Researcher: The binder covers a mostly helical surface on a TerB family tellurite resistance protein from Olleya, where hydrophobic side chains lie among lysines and glutamates.

The target is: MSNSTNLQQQLYQNLGKLFYAIAMSDGVVENSEIEALKKAVHNLWNNSKDAVVMVDAFHWLNDDREYTSEQCFKSFTQFKKANQDLFSEEIKKKIKDTAIAIASSFAKTNKSELLLLAKLEIELNKD

The starting binder is: SDEFEEAYKEIKEELEKIRKEIEKAKKNKSKPLKKIKSRVEFLIKIFKMAVKDFKNSDDEDDDEEDLEMFEELLQMLNDLLAMIQ

Predicted complex (target, then binder):
Amino acid sequence: MSNSTNLQQQLYQNLGKLFYAIAMSDGVVENSEIEALKKAVHNLWNNSKDAVVMVDAFHWLNDDREYTSEQCFKSFTQFKKANQDLFSEEIKKKIKDTAIAIASSFAKTNKSELLLLAKLEIELNKD
Amino acid sequence: SDEFEEAYKEIKEELEKIRKEIEKAKKNKSKPLKKIKSRVEFLIKIFKMAVKDFKNSDDEDDDEEDLEMFEELLQMLNDLLAMIQ
Repeated sequence: MSNSTNLQQQLYQNLGKLFYAIAMSDGVVENSEIEALKKAVHNLWNNSKDAVVMVDAFHWLNDDREYTSEQCFKSFTQFKKANQDLFSEEIKKKIKDTAIAIASSFAKTNKSELLLLAKLEIELNKD
Repeated sequence: SDEFEEAYKEIKEELEKIRKEIEKAKKNKSKPLKKIKSRVEFLIKIFKMAVKDFKNSDDEDDDEEDLEMFEELLQMLNDLLAMIQ
């Protein structure tokens, strides 16, 4: 059980990567997407300590801008593949609800975001 | 563009895999069709958003080709949902 705290922290860091990948999919992160993430984390993710890790990872990536949406998405899917037992059906639902909240915070959902959301559903259901 | 076309083709391939999963689940009586239905419904939600956005925006010739692709994916998904019901 000593590694469970590290894996939980890694889970939430990788969720930050995922949500950044979605928000950055067209090359621009809007303030509405940042606020949608914070709201979803508060409403759907009931551990404020873990929520801080996720939001901090998102902000770090957005400030740094060294990694593309595609790289961040790939990093997330590699983590999910290596750690499948962390991804319960409850966790998958929260991930998808959060992703939709970010994507729908715009007046217009862009094509890249839509395709990435479809890929997310597919990847979450792979073994 | 080319990137969109590649993603579109990848999604179509995954929808065919979902079709085979539905057929296997119905044949074997052991798979939770409810879970597969949830997956299809989530994808329907995504592409309904896409179609709605295109119909509320400026119409350009390039956008019409994208709309046709979104509508095709949505039709494929509705067909999958019908197989479940």

Modeller: Binder helices 1 and 2 cover target L114, L115, A118 and I122, while helix 3 reaches target K111. All structures and effects here are computed predictions, not measurements. Each mutant is compared with its parent, the best design so far.

Researcher: Is the F42→L, K45→R mutant predicted to outperform the parent?

Modeller: No, it falls far short. On binder helix 2, F42 lies against target K96, I100 and E121, whereas leucine keeps only E121. Binder K45 grazes target I100, and arginine finds no lasting partner. Losing the broad ring is a plausible cause, though neither swap is isolated.

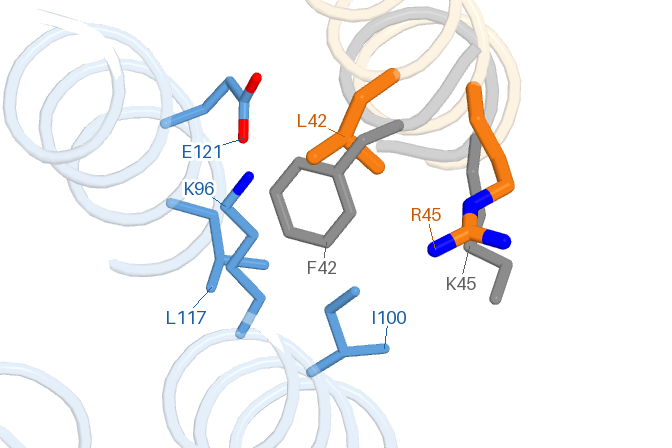
F42→L and K45→R, with old side chains gray, new ones orange, and target K96, I100, L117 and E121 blue. Throughout, dashed lines are the polar contacts of just the one model drawn; the description keeps to bonds found in a majority of the models.

Researcher: Does K29→G with R39→E tighten the modelled hold?

Modeller: Seemingly yes, and both swaps carry forward. Binder loop position 29 stays off the target. On helix 2, E39 still meets target E121 and N125 but loses arginine's salt bridge to E121, which hardly explains a gain. New bridges from binder E14 to target K126 and binder K35 to target D127 may compensate.

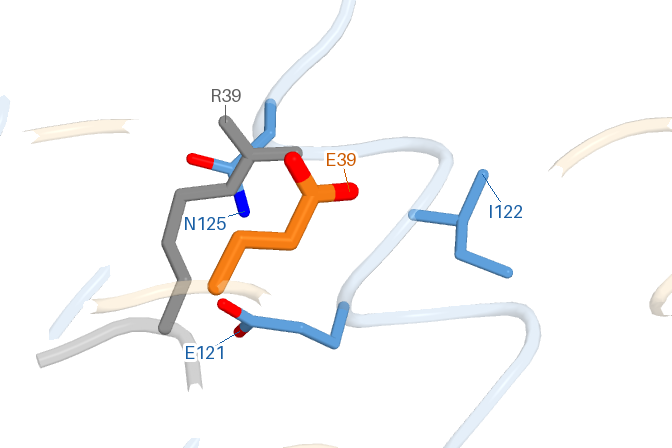
R39→E beside target E121, I122 and N125.

Researcher: How would predicted binding shift with K35→L and A50→D?

Modeller: It would likely weaken, so the parent stays. On binder helix 2, leucine gives up the bridge to target D127 and only brushes target N125. Aspartate sets a charge against hydrophobic target L114. Either could be costly.

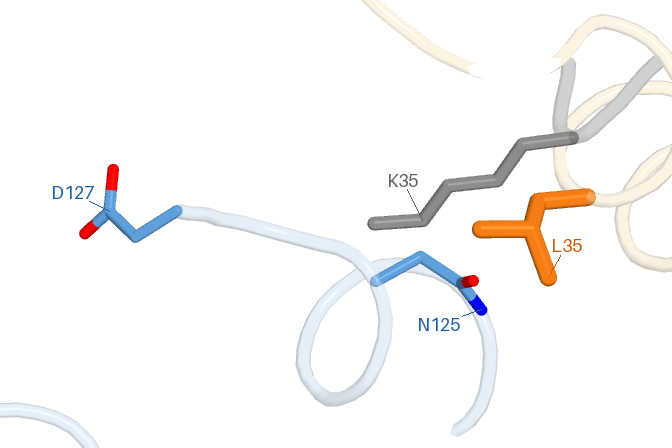
K35→L beside target N125 and D127.

Researcher: Is E14→I with E39→Q expected to bind better than the parent?

Modeller: No, it underperforms. On binder helix 1, isoleucine still touches target I122 but cannot bridge to target K126. Glutamine keeps glutamate's partners, target E121 and N125. The missing bridge may matter, although packing also changes elsewhere.

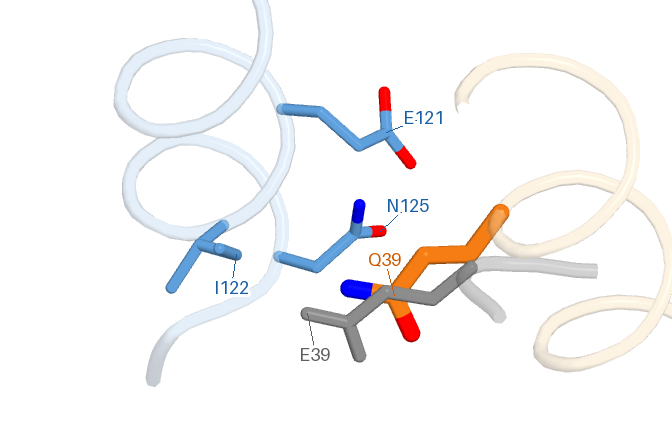
E39→Q beside target E121, I122 and N125.

Researcher: Does the D63→T mutant hold on more tightly?

Modeller: Seemingly not; its predicted grip stays similar, and the parent stands. This binder loop aspartate only skims target K111, so there is probably little to lose when threonine makes no regular contact.

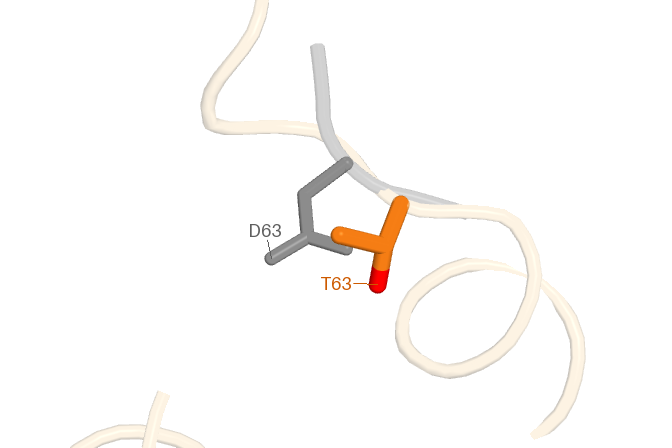
D63→T, with no target residue near enough to draw.

Researcher: What would F4→W with D66→N do to computed binding?

Modeller: Probably weaken it. On binder helix 1, tryptophan adds target S112 to phenylalanine's partners, target K111 and L115. On helix 3, neutral asparagine touches target K111 without aspartate's salt bridge. Added bulk or lost charge could be responsible.

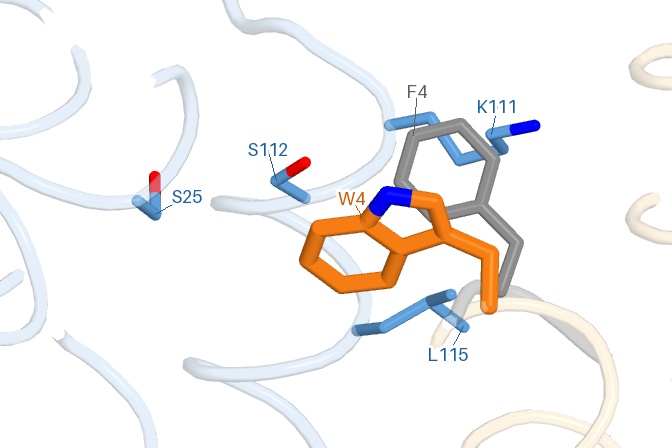
F4→W beside target S25, K111, S112 and L115.

Researcher: Does E39→D with D63→E beat the parent in predicted binding?

Modeller: No, it does much worse. The shorter binder D39 hydrogen-bonds to target N125 but brings its charge near target E121, suggesting repulsion. Bridges to target K119, K126 and D127 also vanish. Binder E63 has no consistent partner.

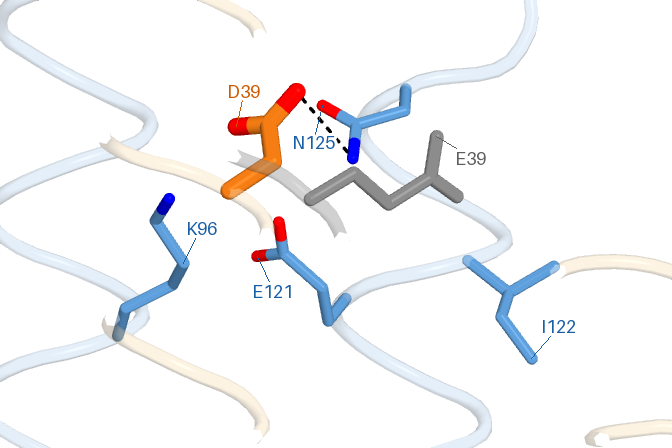
E39→D beside target K96, E121, I122 and N125.

Researcher: Is the grip firmer with E39→N and F70→K?

Modeller: Apparently not; the modelled grip loosens greatly. Binder N39 hydrogen-bonds to target N125 but leaves target E121. On helix 3, a ring against target K111 becomes a charged chain against target L114, plausibly a poor match. The bridge to target K126 goes too, and the blame cannot be apportioned.

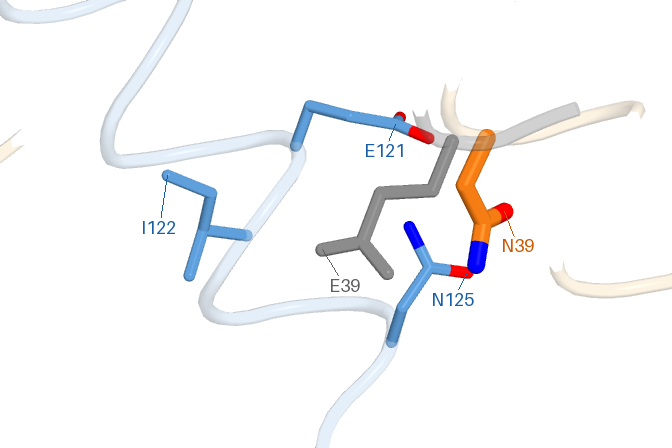
E39→N beside target E121, I122 and N125.

Researcher: How would predicted binding respond to E3→F and F4→V?

Modeller: It would probably strengthen, and this mutant becomes the parent. Early in binder helix 1, E3 has no stable contact, whereas phenylalanine there rests on target S112 and L115. Valine keeps target L115 but releases target K111. Moving the ring may cover this patch better, though the credit belongs to the pair.

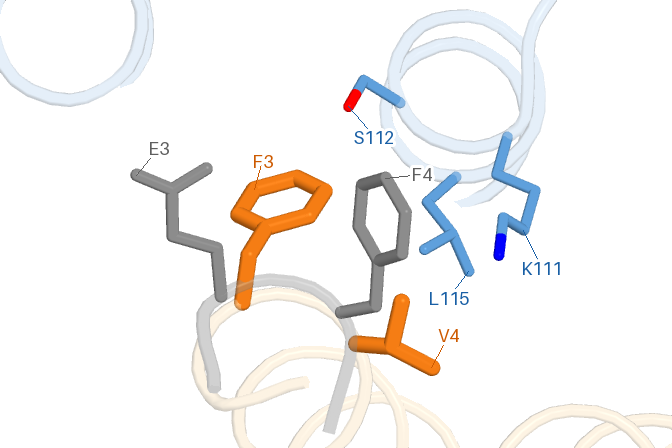
E3→F and F4→V beside target K111, S112 and L115.

Researcher: Is E14→D with L43→R predicted to outperform that parent?

Modeller: No, it underperforms badly. On binder helix 2, L43 nestles against target A118, E121 and I122. Arginine bridges to E121 but abandons the other two, while the shorter binder D14 loses its bridge to target K126. The new charge pair apparently cannot repay those losses.

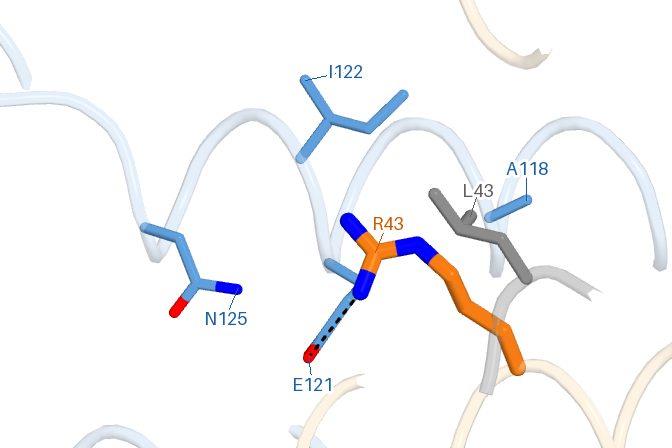
L43→R beside target A118, E121, I122 and N125.

Researcher: Does E10→K with I11→E hold the target more tightly?

Modeller: Seemingly not; the computed hold is far looser. On binder helix 1, lysine removes E10's bridge to target K119. Binder I11 sits against target K119 and I122, whereas glutamate merely grazes target A118 and I122. Both charge pairing and hydrophobic cover probably suffer.

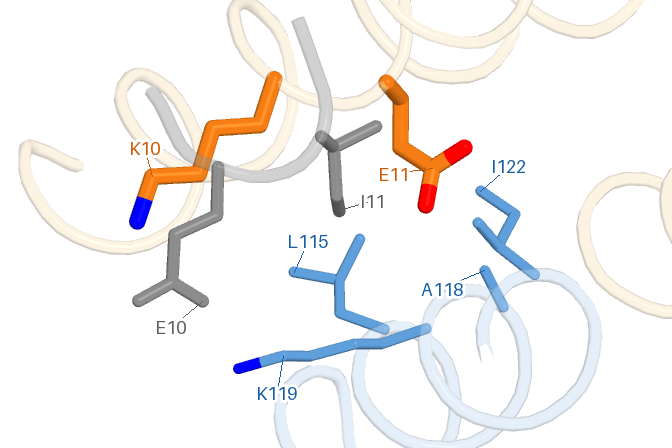
E10→K and I11→E beside target L115, A118, K119 and I122.

Researcher: How would D2→A shift expected binding?

Modeller: Probably not at all, so it is not kept. Neither side chain engages the target from this spot at the start of binder helix 1.

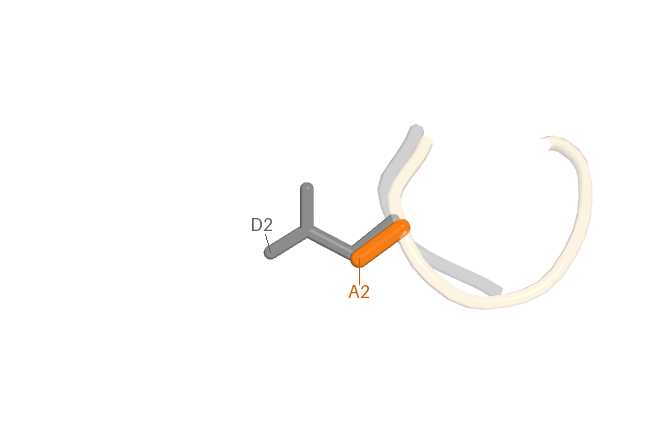
D2→A, with no target residue close enough to show.

Researcher: Does M49→Q surpass the parent in modelled binding?

Modeller: Yes, and it carries forward. Both side chains touch target L114 from binder helix 2, so their own contacts do not explain the gain. Elsewhere, binder V4 picks up target K111 and binder F42 picks up target K96, which may reflect better seating.

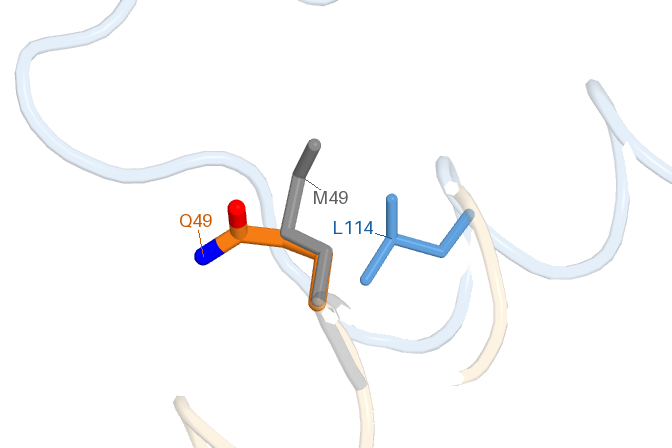
M49→Q beside target L114.

Researcher: Do E6→K and F54→W tighten the hold?

Modeller: Seemingly not; the predicted grip is similar, and neither is kept. On binder helix 1, lysine bridges to target E70, where E6 has no partner. An exposed bridge may gain little over contact with water. On helix 2, neither ring at 54 settles on the target.

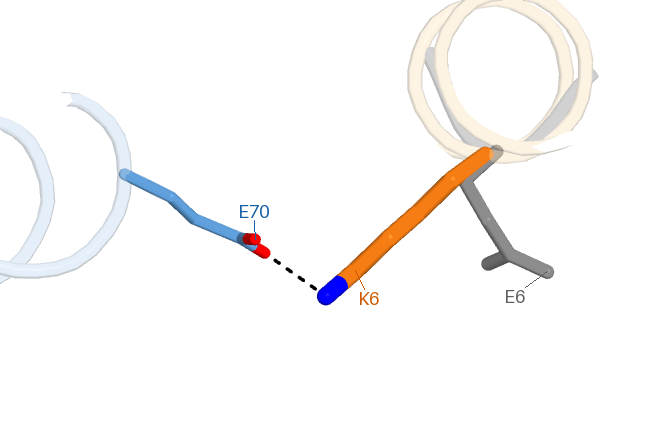
E6→K beside target E70.

Researcher: Where would S57→G with Q75→A take predicted binding?

Modeller: It would likely stay level, leaving the parent in place. These binder positions, in a loop and helix 3 respectively, lack persistent target contacts before and after.

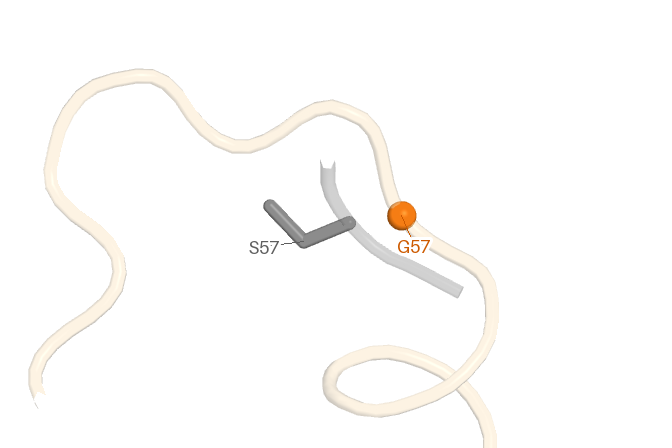
S57→G, with no target residue within drawing range.

Researcher: Is E6→K with E23→K expected to outperform the parent?

Modeller: No, they perform alike, and the parent remains. Binder K6 again bridges to target E70 without evident benefit, while position 23, further along helix 1, stays out of the interface.

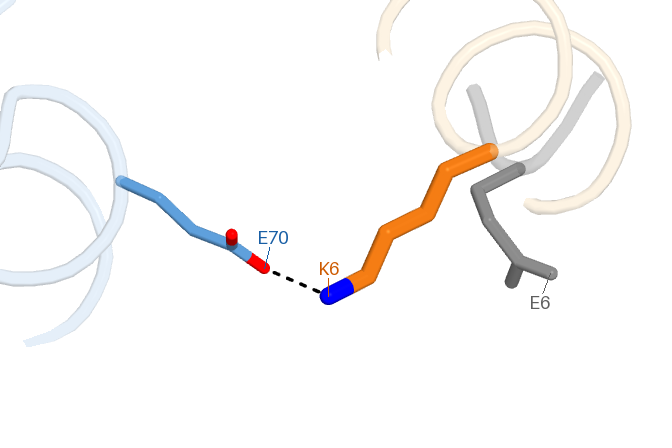
E6→K near target E70.

Researcher: Does E5→D with F70→Y grip more firmly?

Modeller: Apparently not; the computed grip is about the same, so neither is adopted. Binder position 5 stays clear of the target. The binder's ring at 70 keeps target K111 and trades target L115 for L114, suggesting that tyrosine can do a similar job.

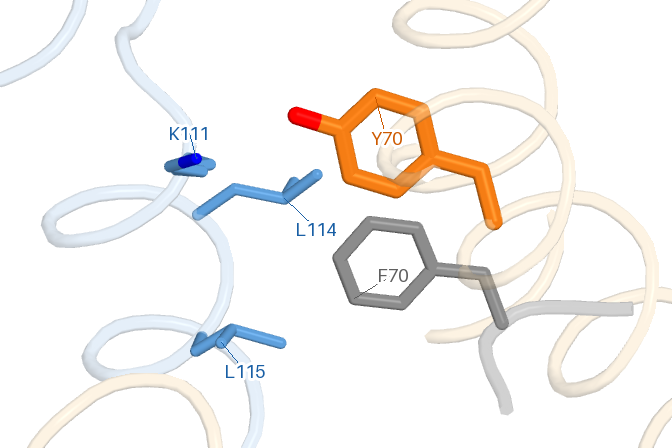
F70→Y beside target K111, L114 and L115.

Researcher: Which design comes out best overall?

Modeller: The one carrying E3→F, F4→V, K29→G, R39→E and M49→Q, which is predicted to bind far better than the start, with a confidently modelled interface.

Its sequence is: SDFVEEAYKEIKEELEKIRKEIEKAKKNGSKPLKKIKSEVEFLIKIFKQAVKDFKNSDDEDDDEEDLEMFEELLQMLNDLLAMIQ

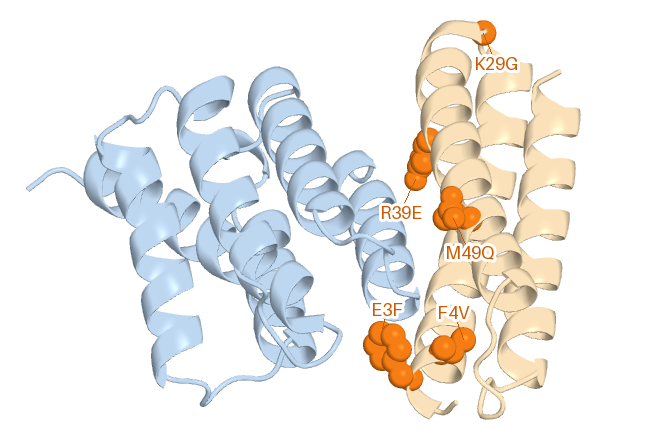
The final complex, with the target pale blue, the binder pale orange and side chains that differ from the start as orange spheres.

Researcher: What does this target want from a binder?

Modeller: The predictions favor a hydrophobic center with charged edges. Binder F3, V4, A7 and F70 cover target L115. Binder I11, L43, I46 and F47 line the stretch from target L114 to I122, and the ring of binder F42 reaches target K96 and I100. Around them, binder acids E10, E14 and D66 pair with target K119, K126 and K111 respectively, and binder K35 with target E89. Glutamine is favored over methionine at binder 49. Glutamate fares best at binder 39, although, like most positions here, it changes only alongside another swap.

The predictions disfavor mutants that put charges on the hydrophobic patch from binder 11, 43, 50 or 70, shrink the side chains at 39 or 42, or break the bridges to those target lysines. An extra bridge to target E70 brings no predicted gain.